# Side-chain substitutions in a minibinder against ribosomal protein bS20

The target is small ribosomal subunit protein bS20.

Target sequence: MANTQSAKKRIRSNARKHERNTVYRSRVKTMVKKAEMSIFSGTPDEEAVRDAISTLDKAAVKGIIHKNNAARRKSRLMKKLNAASA

Starting binder sequence: SEPLEGEEAEEALEREQNEIEQEFVRLNRRVQRIVRELRRRGMHDEAREIDRLSEEAARGFQRASDGPPSRAQKKVDRVERVLELAERIAQ

Backbone model:
């Protein structure tokens, strides 16, 4: 059974991990929105799309998002980019 | 699997939203092609105005894409009007 100091340490460690994951999820959201906006604007930014894909992959490796979620988001983003290229 | 109504409805909604997004993307890309053509012709004021309308439509669509398909469809209608205007100017 954990003592009071051990419980307090776990609470602080979990709070820091949760904060880091929240910041990284926000970064993922921002990168995907930037890539999508370039596609919606009619002048796709392929570098922004590659950056968003890389960020999704990194988030999945870190366990911040599930790998299936990352794959689905990448597929949707590429589908939008391909439609812009037609 | 479980009753198909819930999963079928979610899939159908996602498919509809994807189709609306693709339609918007194709239309606004056509607008941007015309903007580039107007610039090549030296019609810079016209190109700048259409480009501005295209940008406004894209920002509105991105906001609407979090909502129901009917809001997204309204933004498709808006960009269709921008395209019509661009085509008339380019004729």
């Amino acid at each position: 059974m954990a003592n009071t100091q051990s419980a307090k340490k776990r609470i602080r460690s979990n709070a820091r991990k949760h904060e880091r994951n929240t910041v990284y999820r926000s970064r993922v959201k921002t990168m995907v929105k930037k890539a999508e906006m370039s596609i919606f604007s009619g002048t796709p930014d392929e570098e922004a799309v590659r950056d968003a894909i890389s960020t999704l992959d990194k988030a999945a490796v870190k366990g911040i998002i599930h790998k299936n979620n990352a794959a689905r988001r990448k597929s949707r983003l590429m589908k939008k980019l391909n439609a812009a290229s037609a | 699997s479980e009753p198909l109504e819930g999963e079928e409805a979610e899939e159908a909604l996602e498919r509809e939203q994807n189709e609306i997004e693709q339609e918007f993307v194709r239309l606004n890309r056509r607008v941007q092609r015309i903007v580039r053509e107007l610039r090549r012709r030296g019609m810079h004021d016209e190109a700048r105005e259409i480009d501005r309308l295209s940008e406004e439509a894209a920002r509105g669509f991105q906001r609407a894409s979090d909502g129901p398909p009917s809001r997204a469809q309204k933004k498709v209608d808006r960009v269709e009007r921008v395209l019509e205007l661009a085509e008339r100017i380019a004729q």

All structures and effects on binding described here are computed predictions, not laboratory measurements.

## 1. Glu21→Gln, Glu55→Gln, Phe61→Met

In the starting binder, Glu21 on helix 1 forms a salt bridge with target Lys80. On helix 2, Glu55 grazes target Met37 and Ser41, and Phe61 rests against target Phe40.

Predicted binding is about the same, so the starting design stays. Gln21 gives up the salt bridge and joins Met61 against target Phe40, while Gln55 remains peripheral. Binder Gln62 shifts its hydrogen bond from the target's Lys33 backbone to Glu36. A neutral total can mean either harmless substitutions or effects that cancel.

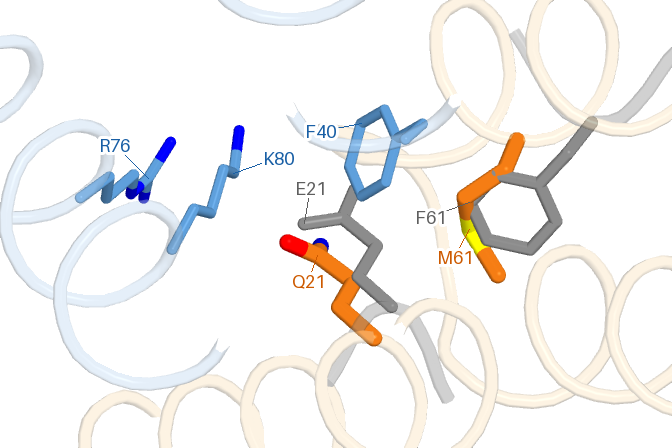
Glu21→Gln and Phe61→Met near target Phe40, Arg76 and Lys80, with old side chains gray, new ones orange and target residues blue. These views use one predicted model apiece and draw its polar contacts as dashes; the text counts only contacts that most of the models share.

## 2. Ala58→Ile

The small Ala58, on binder helix 2, sits against target Met37, Phe40 and Ser41.

With isoleucine, predicted binding is weaker, and the mutant has no reliable placement on the target. The helix probably lies too close to the target here to admit a larger, branched side chain.

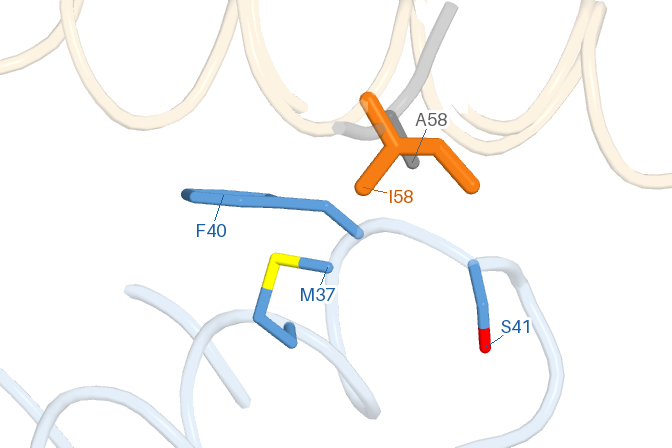
Ala58→Ile beside target Met37, Phe40 and Ser41.

## 3. Phe61→Met

This mutant changes only binder Phe61, whose ring meets target Phe40.

Predicted binding is much stronger, making this the best design so far. Met61 still touches target Phe40, and helix 1 gains contacts: Gln22 with target Lys79, and Val25 and Arg26 with target Ala83. Flexible methionine may fit around the target's ring better than a rigid phenylalanine, letting helix 1 settle. In mutant 1, the other substitutions apparently offset this benefit, perhaps through the lost salt bridge.

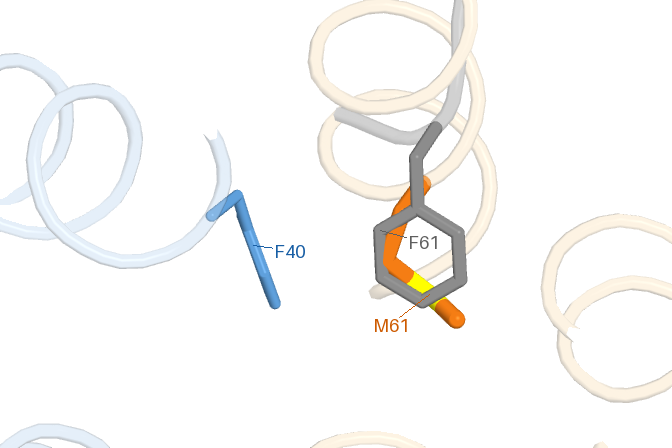
Phe61→Met next to target Phe40.

## 4. Gln22→Val, Asn28→Arg, Ala58→Tyr

In the Met61 design, Gln22 touches target Lys79 and Ala83, Asn28 hydrogen-bonds to the backbone of target Phe40, and Ala58 faces target Met37, Phe40 and Ser41.

The combination makes predicted binding much weaker. Val22 meets target Lys79 and Lys80, and Arg28 keeps the backbone bond, but Tyr58 loses target Met37. Binder Phe24 and Gln32 lose their packing, and binder Arg15 approaches the like-charged target Arg76. The bulky tyrosine may shift the whole binder, though its effect is not isolated.

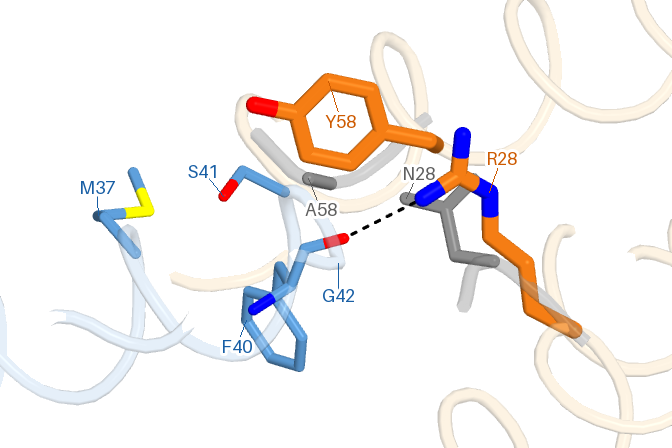
Ala58→Tyr and Asn28→Arg with target Met37, Phe40, Ser41 and Gly42.

## 5. Gln22→Met

Binder Gln22, which lies along target Lys79 and Ala83, becomes a nonpolar residue of similar length.

There is little change in predicted binding, and glutamine stays. Met22 adds contact with target Lys80, but binder Arg26 leaves target Ala83 and binder Glu21 nears the like-charged target Glu36. Small gains and losses seem to balance.

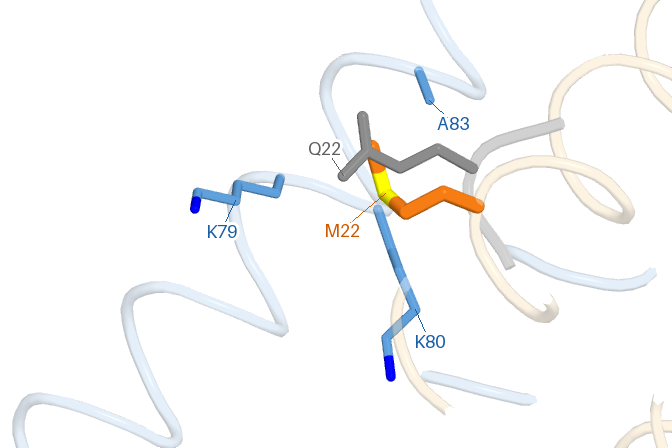
Gln22→Met alongside target Lys79, Lys80 and Ala83.

## 6. Arg26→Tyr, Ala58→Ile, Met61→Phe

Binder Arg26 touches target Ala83, while Ala58 and Met61 both border target Phe40.

Predicted binding is much weaker, and no dependable complex emerges. Ile58 and Phe61 have each fared worse than alanine and methionine in single comparisons, so they could explain the loss without any contribution from Tyr26.

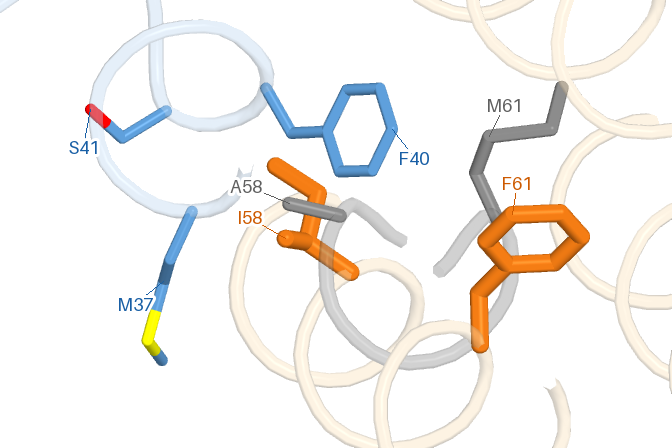
Ala58→Ile and Met61→Phe facing target Met37, Phe40 and Ser41.

## 7. Phe24→Ile

From binder helix 1, Phe24 leans on target Phe40.

This substitution alone leaves predicted binding much weaker, with the binder's position uncertain. Isoleucine is also hydrophobic, but it is shorter and branches near the backbone. The reach and flat face of the ring are probably what this site needs.

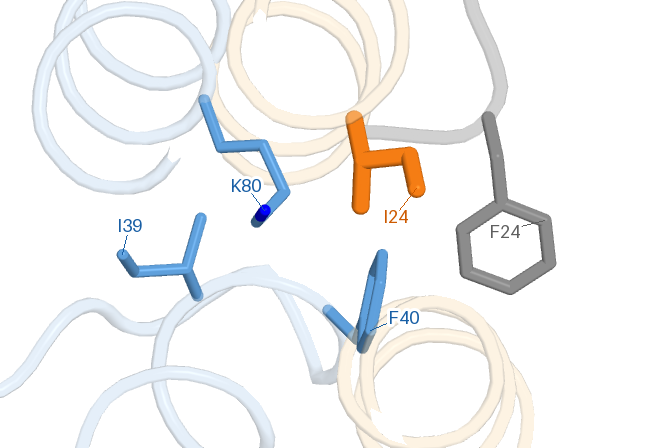
Phe24→Ile overlaid on the earlier design's pose, with target Ile39, Phe40 and Lys80.

## 8. Val25→Trp

Val25, on binder helix 1, nestles among target Ile39, Phe40, Ala83 and Ala84.

Tryptophan gives much weaker predicted binding and no trustworthy bound arrangement. Valine appears to fill a shallow hollow between target helices, where a large indole ring would hold the proteins apart.

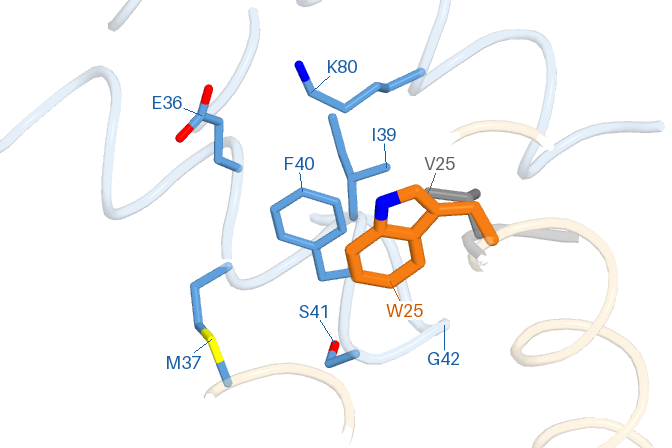
Val25→Trp superimposed on the earlier design's pose, amid target residues including Ile39, Phe40 and Lys80.

## 9. Glu14→Arg, Val25→Ser, Asp66→Asn

In the best design so far, Glu14 forms a salt bridge with target Arg76, and Asp66 with target Lys33. Val25 occupies the nonpolar patch by target Ile39 and Phe40.

Predicted binding becomes much weaker, and the new contacts cannot be read with confidence. The mutant reverses one charge, removes another and brings a hydroxyl to a greasy surface. Any of these could be responsible.

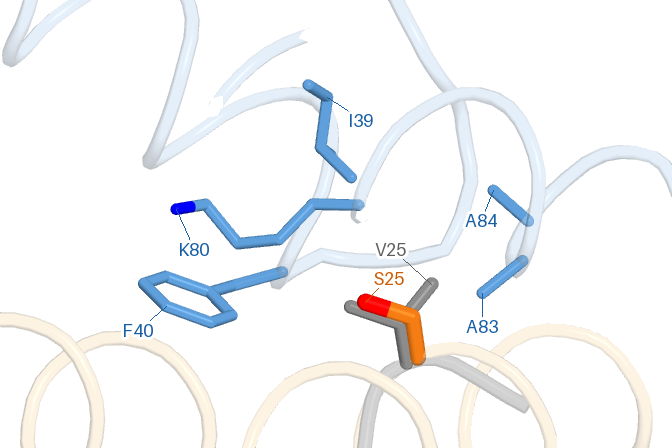
Val25→Ser placed on the earlier design's pose, with target Ile39, Phe40, Lys80, Ala83 and Ala84.

## 10. Val25→Ile, Gln62→Met, Arg81→Glu

Binder Val25 sits among target Ile39, Phe40, Ala83 and Ala84. Gln62 hydrogen-bonds to the target's Lys33 backbone and touches its Met37 and Phe40. Arg81, on binder helix 3, makes no lasting target contact.

Predicted binding is essentially unchanged, and none of these is kept. Ile25 also reaches target Lys80, Met62 trades the hydrogen bond for contact with target Glu36, and Glu81 stays unengaged. Binder Asp66 loses its salt bridge. Added packing may compensate for lost polar contacts, and position 25 seems to tolerate an extra carbon.

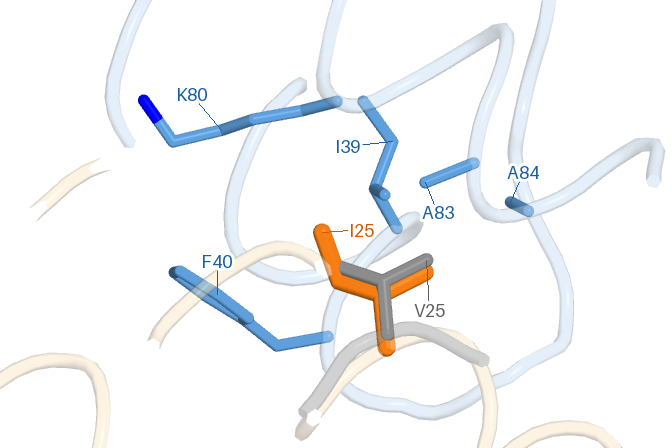
Val25→Ile among target Ile39, Phe40, Lys80, Ala83 and Ala84.

## 11. Glu14→Asp, Phe24→Ile, Asp66→Arg

Binder Glu14 and Asp66 pair with target Arg76 and Lys33 respectively, and Phe24 contacts target Phe40.

The result is much weaker predicted binding, without a well-defined complex. Ile24 was damaging alone and may be enough to explain it. Shortening the acid at 14 and pointing arginine at a lysine could add to the cost.

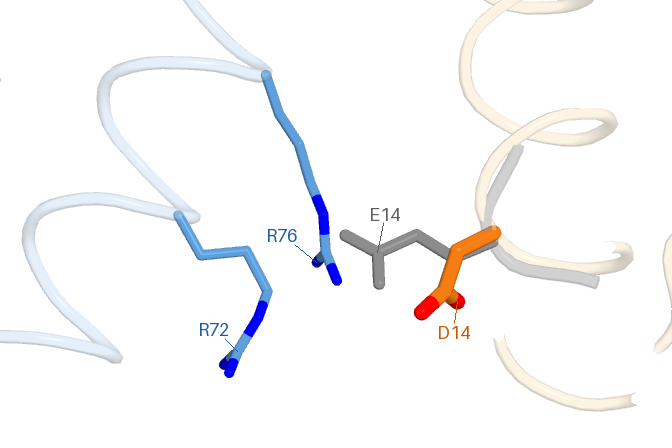
Glu14→Asp overlaid on the earlier design's pose, near target Arg72 and Arg76.

## 12. Asp66→Glu

Asp66, the helix 2 partner of target Lys33, grows by one carbon and keeps its charge.

Predicted binding holds about level, so the best design so far is unchanged. Glu66 preserves the salt bridge, and binder Glu14 gains one with target Arg72, to no evident benefit. Either acid seems able to reach the flexible lysine.

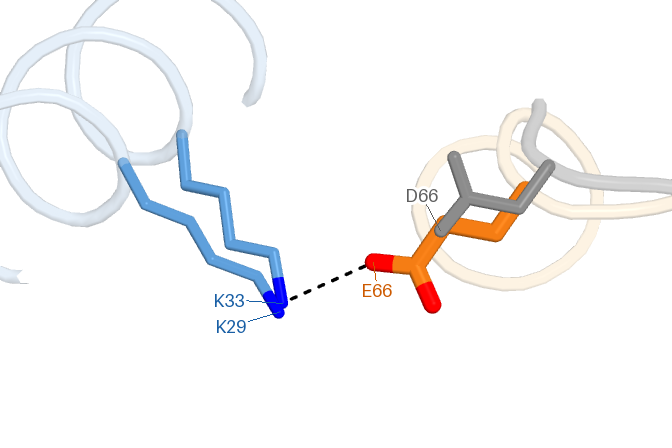
Asp66→Glu with target Lys29 and Lys33.

## 13. Asn18→Gln, Glu21→Trp, Ala58→Trp

Binder Asn18 only brushes target Arg76. Glu21 touches target Phe40 and pairs with target Lys80, while Ala58 lies close against target Met37, Phe40 and Ser41.

For this mutant, predicted binding is much weaker and the docking is unresolved. Tryptophan at 21 cannot form a salt bridge, and at 58 it probably crowds the target, consistent with the other enlargements there.

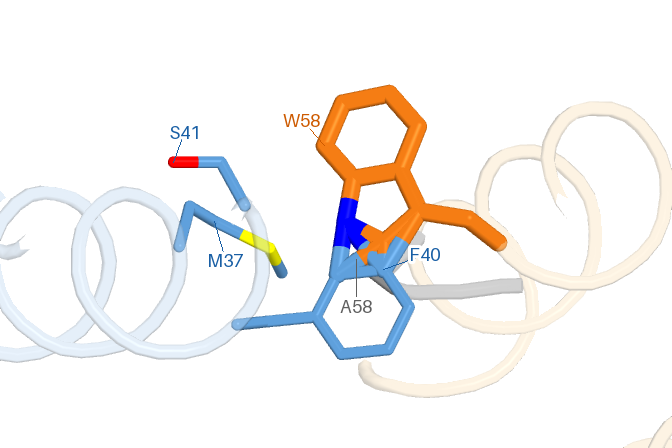
Ala58→Trp beside target Met37, Phe40 and Ser41.

## 14. Glu14→Trp, Glu21→Ile, Asn28→Trp

These substitutions all fall on binder helix 1. Glu14 and Glu21 form salt bridges with target Arg76 and Lys80, and Asn28 bonds to the backbone of target Phe40.

Predicted binding is much weaker, with no convincing placement of the binder. The likely cause is the exchange of well-matched polar groups for hydrophobic bulk, though the individual effects cannot be separated.

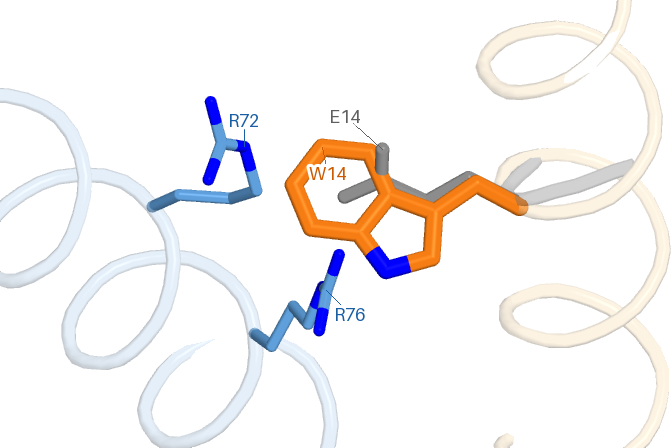
Glu14→Trp set on the earlier design's pose, by target Arg72 and Arg76.

## 15. Asn18→Leu, Glu55→Gln, Asp66→Glu

Binder Asn18 and Glu55 make only glancing contact, with target Arg76 and Met37 respectively. Asp66 pairs with target Lys33.

Together they make predicted binding stronger, and all three substitutions join Met61 in the best design so far. Leu18 lies against target Arg76, Lys79 and Lys80, Gln55 hydrogen-bonds to the backbone of target Ser41, and Glu66 keeps the salt bridge. Binder Glu14 gains a salt bridge with target Arg72 and a hydrogen bond from its own backbone to target Arg76.

Arginine and lysine have hydrocarbon stems that leucine can cover while leaving their charged tips exposed. Since Glu66 alone was neutral, the gain probably comes from Leu18, Gln55 or both.

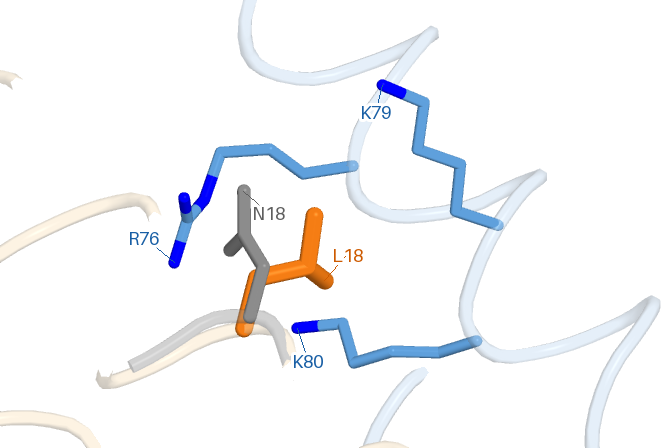
Asn18→Leu with target Arg76, Lys79 and Lys80.

## 16. Glu14→Leu

Leucine now replaces binder Glu14, which engages target Arg72 and Arg76 one helical turn from Leu18.

Predicted binding turns much weaker. Leu14 merely skims target Lys79, and farther along the helix, Val25 and Arg26 lose target Ala83. The acid may anchor this end of helix 1 to the target's arginines, which would also fit the losses in mutants 9, 11 and 14 if both charge and reach matter.

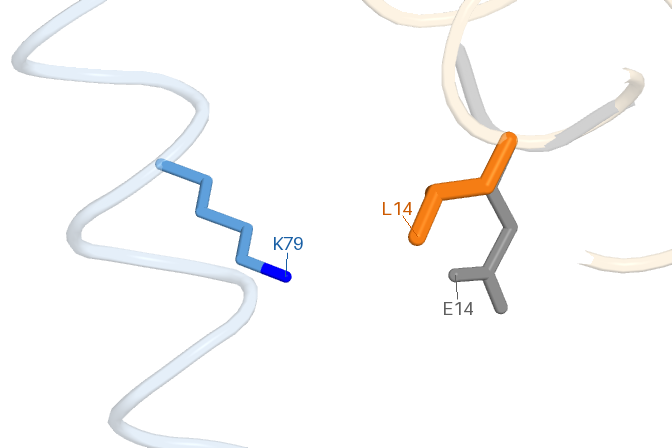
Glu14→Leu near target Lys79, with the previous binder overlaid on the new pose.

## 17. Glu66→Ala

Binder Glu66, paired with target Lys33, is trimmed to a methyl group.

Without the acid, predicted binding is weaker. Ala66 has no persistent contact with the target, and the other contacts hold. Together with mutant 12, this suggests that the negative charge matters more here than the exact length.

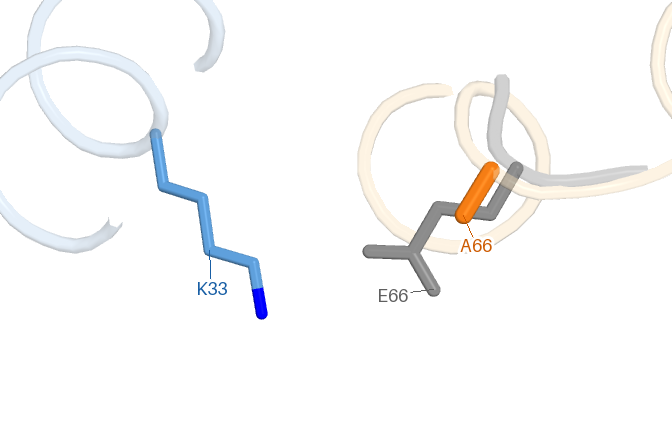
Glu66→Ala opposite target Lys33.

## 18. Leu18→Glu, Phe24→Trp, Asn28→Leu

Binder Leu18 covers target Arg76, Lys79 and Lys80. Phe24 rests on target Phe40, and Asn28 bonds to that residue's backbone.

Much weaker predicted binding follows. Glu18 forms a salt bridge with target Lys79 but leaves the other basic side chains. Trp24 bonds to the target's Phe40 backbone, while Leu28 loses that bond and touches target Ser41 and Gly42. Binder Gln22 and Arg26 come away from target Ala83. The new polar contacts apparently cannot repay the disturbed fit of helix 1.

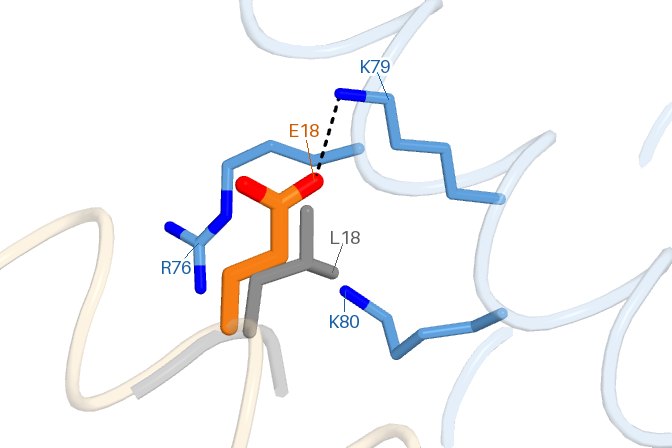
Leu18→Glu beside target Arg76, Lys79 and Lys80.

## 19. Arg29→Val

Arg29, on binder helix 1, touches target Ala84 and hydrogen-bonds to the target backbone at Ala84 and Ala86.

With valine, predicted binding is stronger, and the substitution is kept. Val29 gives up the hydrogen bonds and fits against target Gly42 and Ala84. Bonds from a long, mobile side chain to the end of a chain may be worth less than compact nonpolar packing.

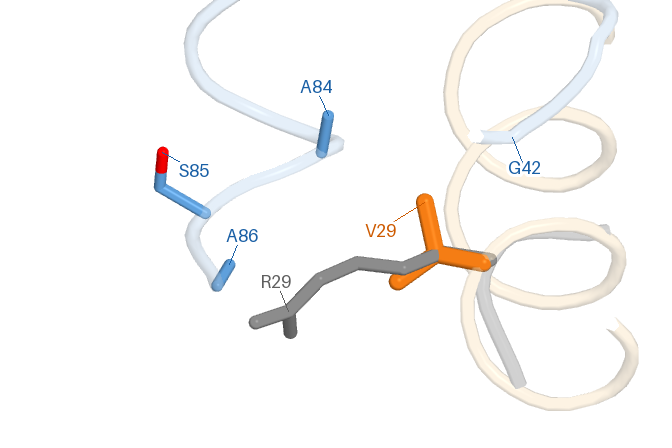
Arg29→Val with target Gly42, Ala84, Ser85 and Ala86.

## What the predictions favor against bS20

The best design overall is mutant 19, carrying Asn18→Leu, Arg29→Val, Glu55→Gln, Phe61→Met and Asp66→Glu. Its predicted binding is much stronger than that of the starting design.

Final binder sequence: SEPLEGEEAEEALEREQLEIEQEFVRLNVRVQRIVRELRRRGMHDEAREIDRLSQEAARGMQRASEGPPSRAQKKVDRVERVLELAERIAQ

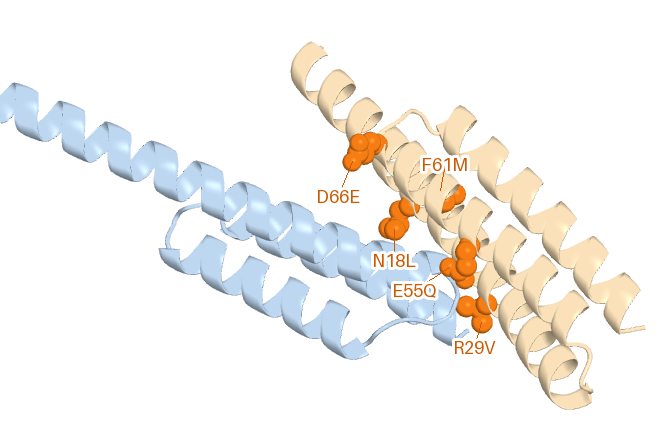
The final complex, with the target pale blue, the binder pale orange and side chains that differ from the start as orange spheres.

The predictions favor a closely fitted nonpolar core around target Phe40, built from binder helices 1 and 2. It calls for phenylalanine at binder position 24, valine or isoleucine at 25, a small alanine at 58 and flexible methionine at 61. Nearby, valine is preferred to arginine at 29.

Around that core, the predictions favor acids facing the target's basic residues: glutamate at 14 for target Arg72 and Arg76, either acid at 66 for target Lys33, and probably glutamate at 21 for target Lys80. Binder Leu18 against the basic side chains' stems, and Asn28 and Gln55 bonded to the target backbone, also belong to the preferred interface, though these positions were varied only in combination.

The changes to avoid, by these predictions, are added bulk at 58, tryptophan at 25, isoleucine at 24, a return to phenylalanine at 61, and loss of the negative charge at 14 or 66.